Biochemist: The target is a PilZ domain-containing protein from Gammaproteobacteria.

Target sequence: MLNQTESRQFNRLDLPCVISYKFPDSEPSYDGECINISGAGILFMGKHMLKNGMALELTIATKNELTKPLRAYVEVIRSKEVGPEQYEVATEIKGIREY

Starting binder: QKKKKFSKKAKKILKKILKKTFNISDDEFLNEFLNAEDDEDFEVDENEEDEGYHSDLVMFALAVQHAQPEFTEKQIRRWFKRFRRLRRRIRRQQ

Predicted complex (target, then binder):
């Protein structure tokens, strides 16, 4: 049983999305797996253990390859290892840049 | 002003996504929103940012991009403000 069957009062995006993430002031971008996007923020699976409070730039796109990606600046709330090189990362959206 | 309307196809797609994403049970509200005309003059600073604004904007923007990718950021932000205004009516659901 999950934690008391939390009543989800937050909106949750009903649309599959593609995510990549980038460390500040760093050139490499890494593929991630979008788990959900909601009123609580963005939850994704990545390859790195990320510390609470770390800033990231996320690039989010729909699976329609003709759309421009949305850029979101987020702060890591928590990171949890769920398997080998698999970290579930919860983030809070701090700002959005144009696409 | 110059109207930027959701296409017939985009309206169907957006209705499904927005209904589930924002937990909207009122189809008449969604139809009213989706059939409205763009108001280019509505770019003003009414609804100040509140809790969840950025997250809701991200979700709305992605939905619109998916359904009608030619919308610009300005257009998406204008439509988002209209959507937020109408959400106040949804909270009155009976």
């Amino acid at each position: 049983m999950l934690n008391q069957t939390e009543s989800r009062q937050f909106n949750r995006l009903d649309l599959p999305c593609v995510i990549s993430y980038k460390f500040p002031d760093s050139e490499p971008s890494y593929d991630g797996e979008c788990i959900n996007i909601s009123g609580a923020g963005i939850l994704f699976m990545g390859k790195h253990m990320l510390k609470n409070g770390m800033a990231l730039e996320l690039t989010i796109a729909t699976k329609n390859e003709l759309t421009k990606p949305l850029r979101a600046y987020v702060e890591v709330i928590r990171s949890k290892e769920v398997g080998p090189e698999q970290y579930e990362v919860a983030t809070e959206i701090k700002g959005i840049r144009e696409y | 002003q110059k109207k930027k309307k959701f296409s017939k196809k985009a309206k169907k797609i957006l209705k499904k996504i927005l209904k589930k994403t924002f937990n909207i049970s009122d189809d008449e509200f969604l139809n009213e929103f989706l059939n409205a005309e763009d108001d280019e003059d509505f770019e003003v600073d009414e609804n100040e940012e509140d809790e969840g604004y950025h997250s809701d904007l991200v979700m709305f923007a992605l939905a619109v991009q998916h359904a009608q990718p030619e919308f610009t950021e300005k257009q998406i932000r204008r439509w988002f403000k209209r959507f937020r205004r109408l959400r106040r009516r949804i909270r009155r659901q009976q």

Structural biologist: All the structures and binding outcomes here are computer predictions, not measurements.

Biochemist: The starting binder is our first template. Its H66, in helix 3, rests against the target's L15 and T62. What does H66→E do?

Structural biologist: The predicted effect is neutral, so the template stays. Glutamate keeps both neighbours and adds a hydrogen bond to the target's T62. That bond may only repay the cost of drawing a charged group out of water.

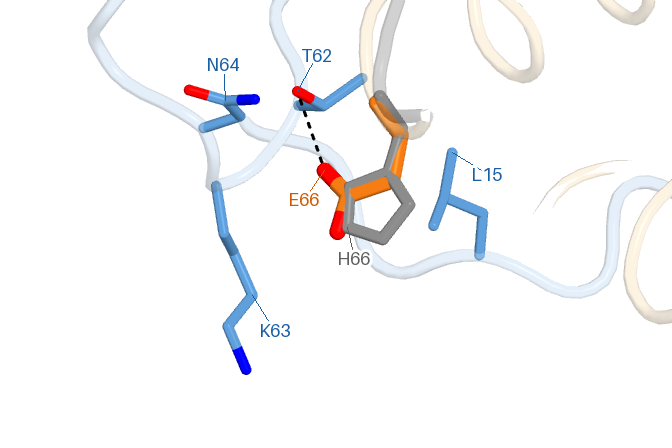
Binder replacement H66→E, with the old side chain in gray, the new one in orange, and target residues L15, T62, K63 and N64 in blue. These views use one predicted model apiece and draw its polar contacts as dashes; the text follows the consensus of the predictions, so the two can differ.

Biochemist: In the same helix, the binder's S55 lies against the target's G39. What about S55→A?

Structural biologist: It makes no appreciable difference to the prediction and is not kept. Alanine meets G39 as serine does, which suggests that the hydroxyl contributes little.

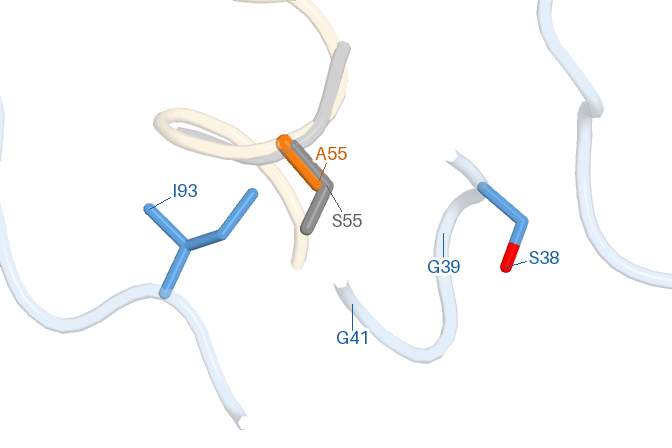
Binder replacement S55→A beside target residues S38, G39, G41 and I93.

Biochemist: E73, in the binder's helix 4, touches the target's E98 and Y99, with the two glutamates close together. How does E73→L fare?

Structural biologist: The predicted effect is positive, and this mutant becomes the template. Leucine lies along the target's R97 and E98, and its backbone forms a hydrogen bond with E98. The likely benefit is relief of the repulsion between two negative charges.

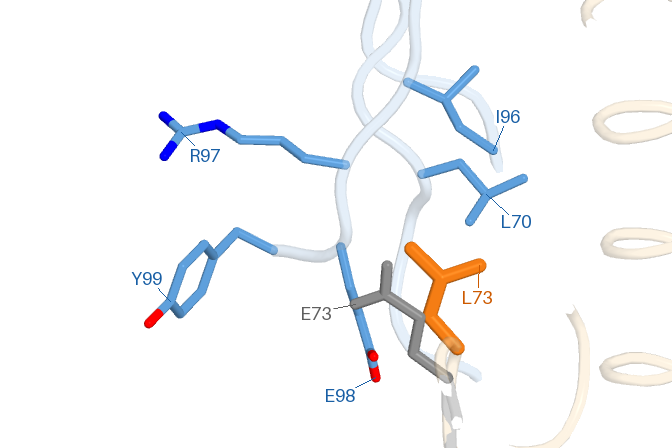
Binder replacement E73→L with target residues L70, I96, R97, E98 and Y99.

Biochemist: Suppose S55→T comes with R77→K. The serine touches the target's G39, while the arginine, in helix 4, hydrogen-bonds to the backbone of the target's I96.

Structural biologist: Together they have a negative predicted effect, and the template stands. Threonine contacts the target's S38, G39 and I93, while lysine finds no lasting partner. The shorter lysine may miss the backbone that arginine reaches, or the branched threonine may crowd its site; this pair cannot tell us which.

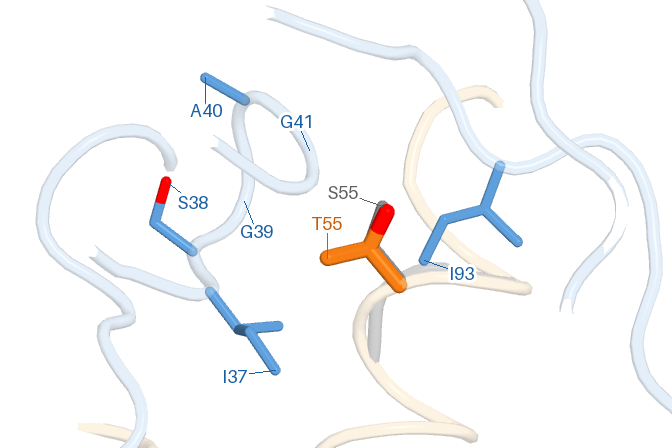
Binder replacement S55→T near target residues S38, G39 and I93.

Biochemist: What if S55→H, at that same spot by the target's G39, is paired with F22→N? The phenylalanine sits in helix 1, against the target's N11.

Structural biologist: The prediction is negative, so neither is kept. Histidine hydrogen-bonds to the target backbone at G39 and I93, asparagine only grazes N11, and the binder's P69 meets the target's L66. However, the binder's T21 and D56 lose their hydrogen bonds to the target's D14 backbone and N11, respectively. A looser hold on that loop may outweigh the gains, and either replacement could be responsible.

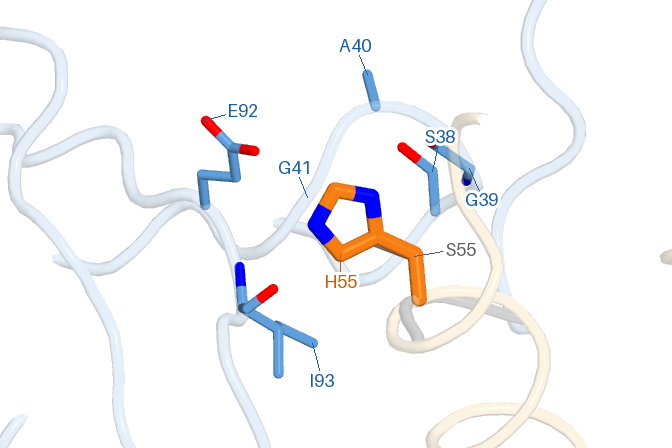
Binder replacement S55→H with target residues G39, G41, E92 and I93.

Biochemist: The binder's R87, in helix 4, has no consistent contact with the target. What happens with R87→Y?

Structural biologist: The predicted effect is negligible, and arginine stays. Tyrosine just brushes the target's N11, while the binder's D56 loses its hydrogen bond to that residue. Position 87 seems too peripheral for a ring to bury much surface.

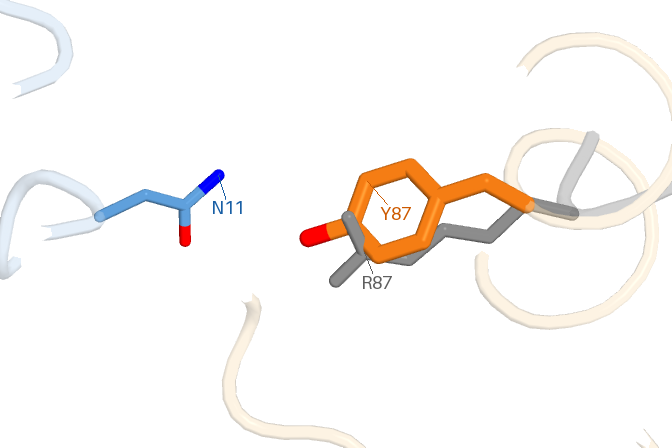
Binder replacement R87→Y and target residue N11.

Biochemist: H54, in the binder's helix 3, lies across the target strand at I93, K94 and G95, hydrogen-bonding to the K94 backbone. And H54→R?

Structural biologist: That comes out neutral, leaving the template as it is. Arginine bonds to the target's I93 backbone instead and touches I93, K94 and I96, while the binder's Q65 slips off the target's L70. It looks like an even trade between two ways of holding the strand.

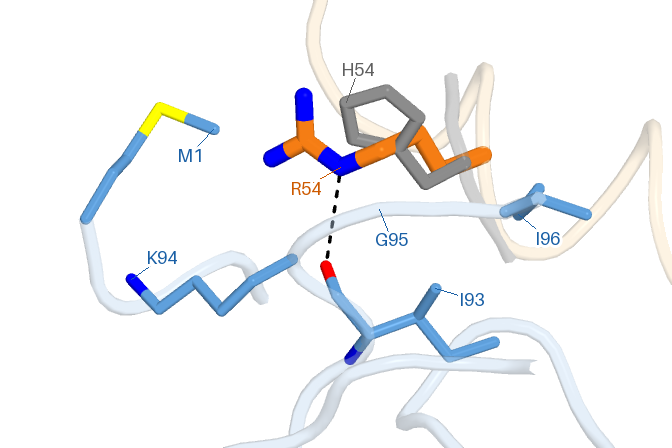
Binder replacement H54→R along target residues I93, K94, G95 and I96.

Biochemist: Consider K20→L with L62→V. The lysine, in helix 1, contacts the target's D14. The leucine, in helix 3, nestles among the target's L13, I60, A61, T62 and L70.

Structural biologist: This mutant has a negative predicted effect and is set aside. The new L20 still touches the target's D14, but valine retains only the contact with L13. I suspect the shorter side chain leaves a hydrophobic pocket underfilled, though losing a positive charge beside D14 could also matter.

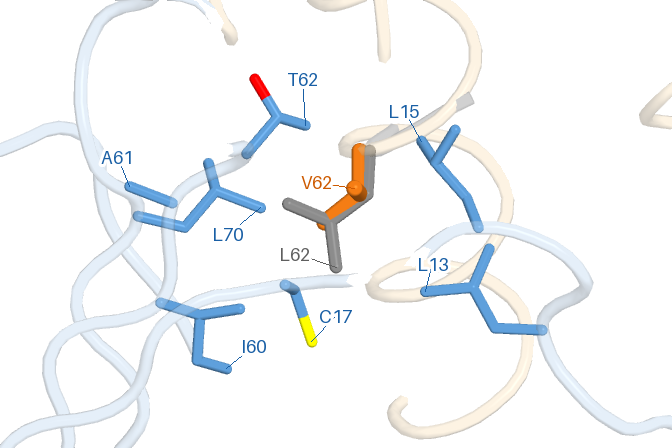
Binder replacement L62→V among target residues L13, I60, A61, T62 and L70.

Biochemist: How does S55→A behave on the template carrying L73, where the serine still meets the target's G39?

Structural biologist: Again the prediction is neutral, and serine remains. Alanine keeps the G39 contact. The target's I96 exchanges the binder's V58 for L73 as a neighbour, and the binder's P69 reaches the target's L66. Either small side chain seems to suit position 55.

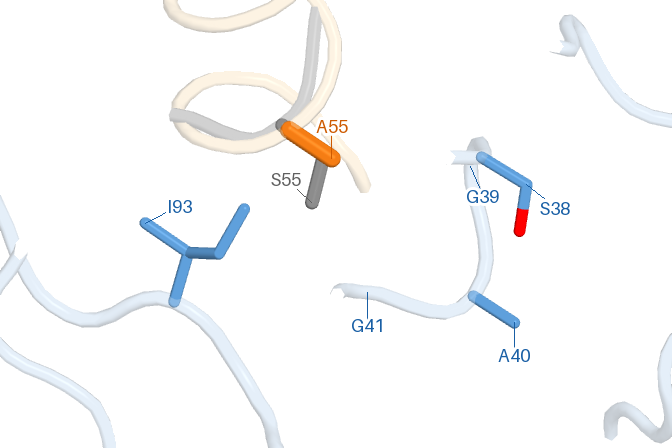
Binder replacement S55→A with target residues S38, G39, A40, G41 and I93.

Biochemist: What about A61→H and L62→I together in helix 3? Both original residues touch the target's L70, and the leucine also meets its L13, I60, A61 and T62.

Structural biologist: Their predicted effect is negative, so both are dropped. Histidine stays against the target's L70, while isoleucine contacts L13, C17 and I60. The binder's I17 and V58 gain contacts, but its Q65 loses the target's L70 and a hydrogen bond to the K68 backbone, and its H66 leaves the target's T62. Extra bulk at 61 or altered branching at 62 may change how the helix sits.

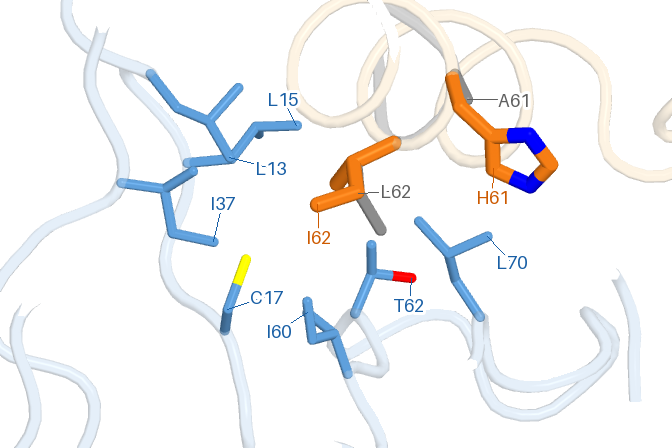
Binder replacements L62→I and A61→H with target residues L13, C17, I60, T62 and L70.

Biochemist: Back at the binder's H54, with its hold on the target's I93 to G95 and its bond to the K94 backbone, what does H54→Y give?

Structural biologist: No real predicted change, so histidine stays. Tyrosine covers the same stretch without the hydrogen bond, and the target's I96 touches the binder's L73 in place of V58. That bond appears dispensable when a large side chain still covers the strand.

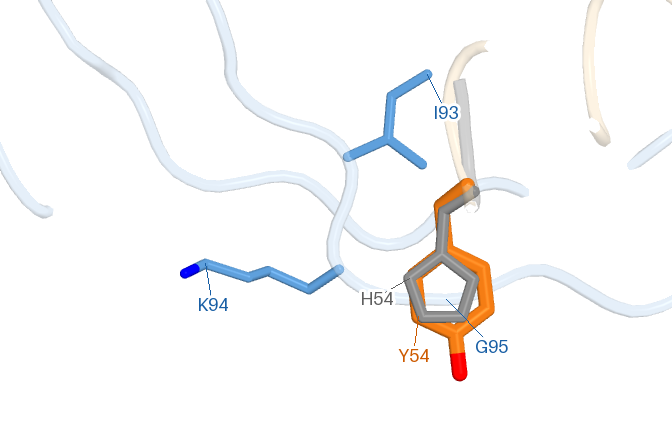
Binder replacement H54→Y beside target residues I93, K94 and G95.

Biochemist: The binder's L73 lies by the target's R97 and E98, bonding to E98 through its backbone. How about L73→F?

Structural biologist: The effect is predicted to be neutral, and leucine is retained. Phenylalanine touches the target's L70 and E98. The binder's H66 loses the target's T62, and its R77 no longer bonds to the I96 backbone. A larger hydrophobic group brings no net gain, consistent with charge removal being what counts here.

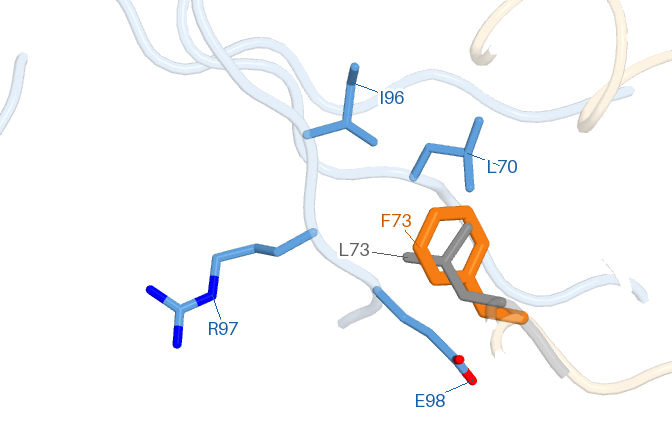
Binder replacement L73→F with target residues L70, I96, R97 and E98.

Biochemist: And H66→Q, where the histidine leans on the target's L15 and T62?

Structural biologist: The prediction hardly moves, and the template is unchanged. Glutamine preserves both contacts, and the binder's L73 picks up the target's I96. Since glutamate is tolerated too, position 66 apparently needs no ring.

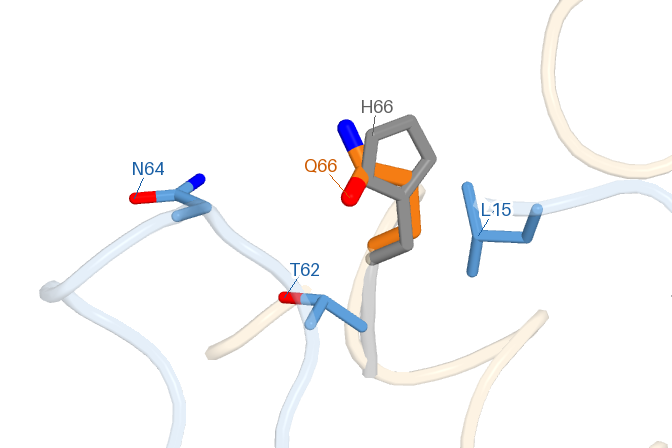
Binder replacement H66→Q near target residues L15, T62 and N64.

Biochemist: Take S55→D with L62→Q. The serine adjoins the target's G39, and the leucine occupies the pocket lined by its L13, I60 and L70.

Structural biologist: The predicted effect is strongly negative, and the mutant is discarded. No reliable bound arrangement emerges, so I cannot describe new contacts. Burying a polar amide among hydrophobic residues is probably costly, as may be pressing aspartate against the target's loop, but their shares cannot be separated.

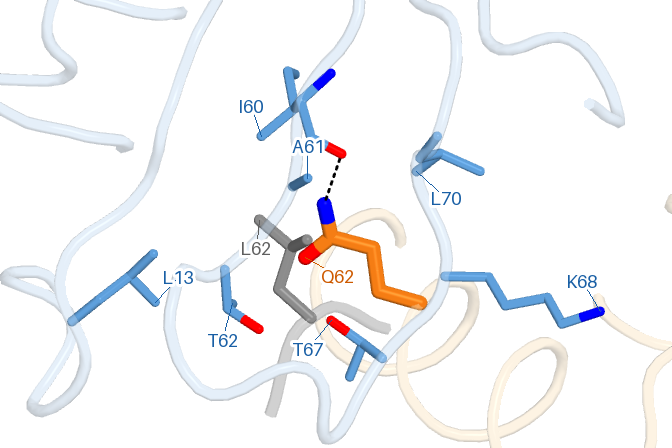
Binder replacement L62→Q with target residues L13, I60, A61, T62 and L70.

Biochemist: The binder's A61 touches the target's L70 from within helix 3. What follows from A61→P?

Structural biologist: A large negative effect is predicted, so alanine stays. This mutant cannot be placed on the target with any certainty. Proline lacks the amide hydrogen needed for helical hydrogen bonding, so it probably distorts the helix that carries much of the interface.

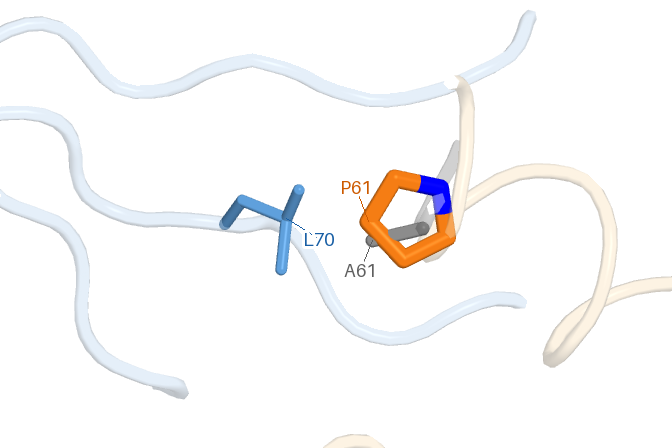
Binder replacement A61→P, laid onto the template's pose, beside target residue L70.

Biochemist: Also in helix 3, what about V58→L with A63→S? The valine contacts the target's I93 and I96, and the alanine only skims its L15.

Structural biologist: This pair has a positive predicted effect and becomes the template, with L73 carried along. Leucine at 58 keeps the target's I93 and I96 and extends to I37, I42, I60 and L70. Serine just grazes the target's L13 and L15. The target's L70 also exchanges the binder's A61 for L73. Fuller occupation of a hydrophobic hollow by leucine is the plausible explanation, although neither replacement appears alone.

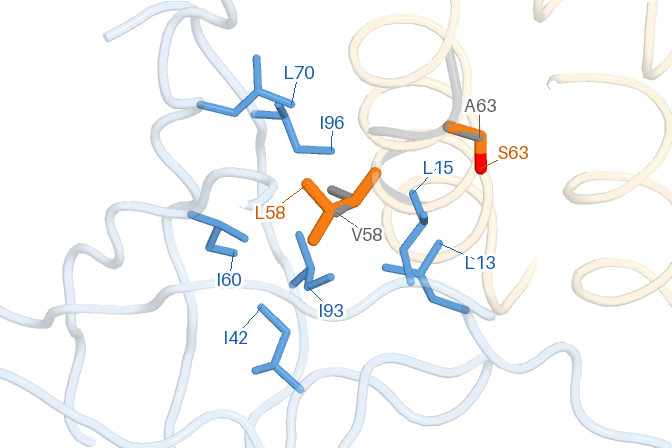
Binder replacements V58→L and A63→S among target residues L13, L15, I42, I60, L70, I93 and I96.

Biochemist: Next door, the binder's M59 fits between the target's N11, R12, L13, I37 and S38. What does M59→H do?

Structural biologist: Its predicted effect is sharply negative, and methionine stays. Histidine keeps the target's L13, I37 and S38 and bonds to the I37 backbone, while the binder's S55 bonds to the S38 backbone. But histidine misses N11 and R12, and the binder's T21 loses its contacts with the target's R12 and L13, including the backbone pairing with R12. Flexible methionine seems to support that loop in a way the rigid, polar ring cannot.

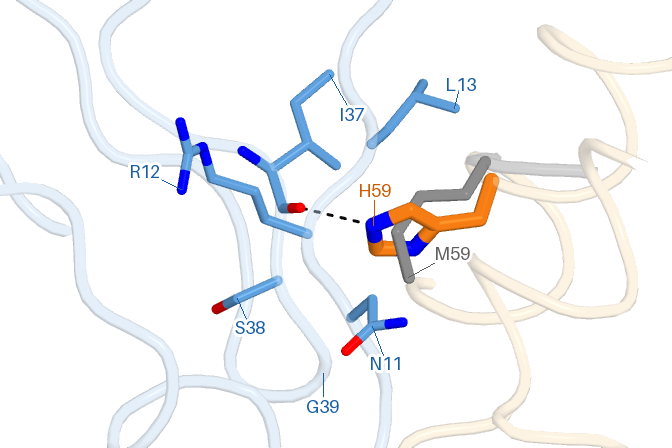
Binder replacement M59→H with target residues N11, R12, L13, I37 and S38.

Biochemist: Suppose S63→A accompanies L73→Q. The serine lightly brushes the target's L13 and L15. The leucine contacts its L70, R97 and E98, with a backbone bond to E98.

Structural biologist: The predicted result is neutral, so the template holds. Alanine skims the target's L15, glutamine hydrogen-bonds to the R97 backbone, and the binder's R77 gains contact with the target's E98. Unless the replacements offset each other, this suggests that serine at 63 matters little and that position 73 need not be hydrophobic.

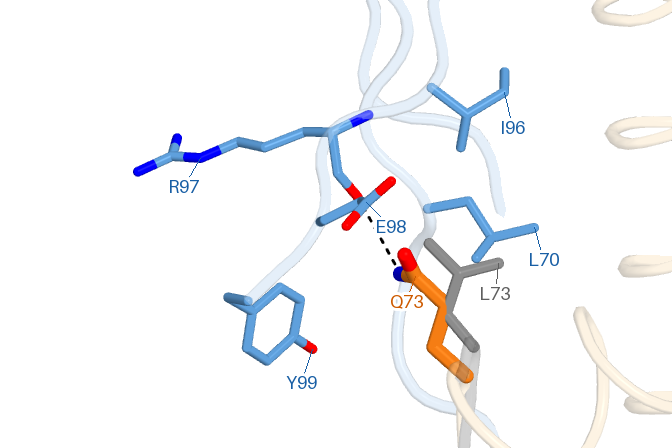
Binder replacement L73→Q near target residues L70, I96, R97, E98 and Y99.

Biochemist: What of I17→V with H54→R? The isoleucine, in helix 1, scarcely reaches the target's L15. The histidine covers its I93 to G95 and bonds to the K94 backbone.

Structural biologist: The predicted effect is about nil, and neither is adopted. Valine settles against the target's L15, while arginine touches I93 and K94 and bonds to the I93 backbone. The binder's H66 gains a backbone hydrogen bond to the target's N64, but its L58 loses the target's L70 and I96. The gains and losses may simply cancel.

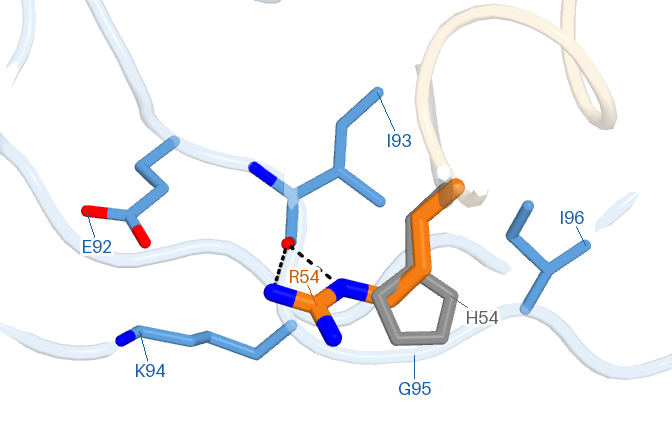
Binder replacement H54→R along target residues E92, I93, K94, G95 and I96.

Biochemist: Which design comes out best overall?

Structural biologist: The template carrying V58→L, A63→S and E73→L. Its predicted binding is far better than the starting binder's, and its interface is modelled with confidence.

Final binder: QKKKKFSKKAKKILKKILKKTFNISDDEFLNEFLNAEDDEDFEVDENEEDEGYHSDLLMFALSVQHAQPEFTLKQIRRWFKRFRRLRRRIRRQQ

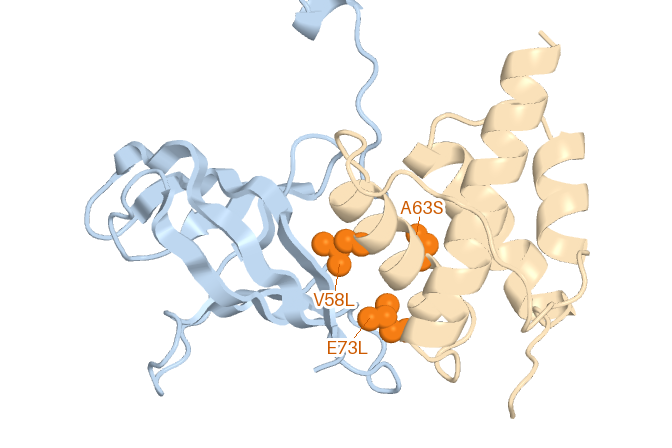
The final complex, with the target in pale blue, the binder in pale orange, and the binder's changed side chains L58, S63 and L73 as orange spheres.

Biochemist: So what does this target want from a binder?

Structural biologist: The predictions favor an unbroken helix 3 presenting L58, M59 and L62 to the target's hydrophobic surface around L13, I37, I60 and L70. Around that core, the binder's T21 pairs with the target's R12 backbone and its K20 forms a salt bridge with D14. The binder's D56, Q65 and R77 hydrogen-bond to the target's N11, K68 backbone and I96 backbone, respectively.

They also favor an uncharged residue at binder position 73, beside the target's E98, and accept serine or alanine at 55. Position 54 tolerates histidine, arginine or tyrosine, and 66 tolerates histidine, glutamate or glutamine.

The predictions argue most clearly against proline at 61 and histidine at 59. Mutants with larger residues at 55, or with valine, isoleucine or glutamine at 62, also fare worse, though each carries a second replacement. An added hydrogen bond seems a poor bargain when it comes at the expense of the existing fit.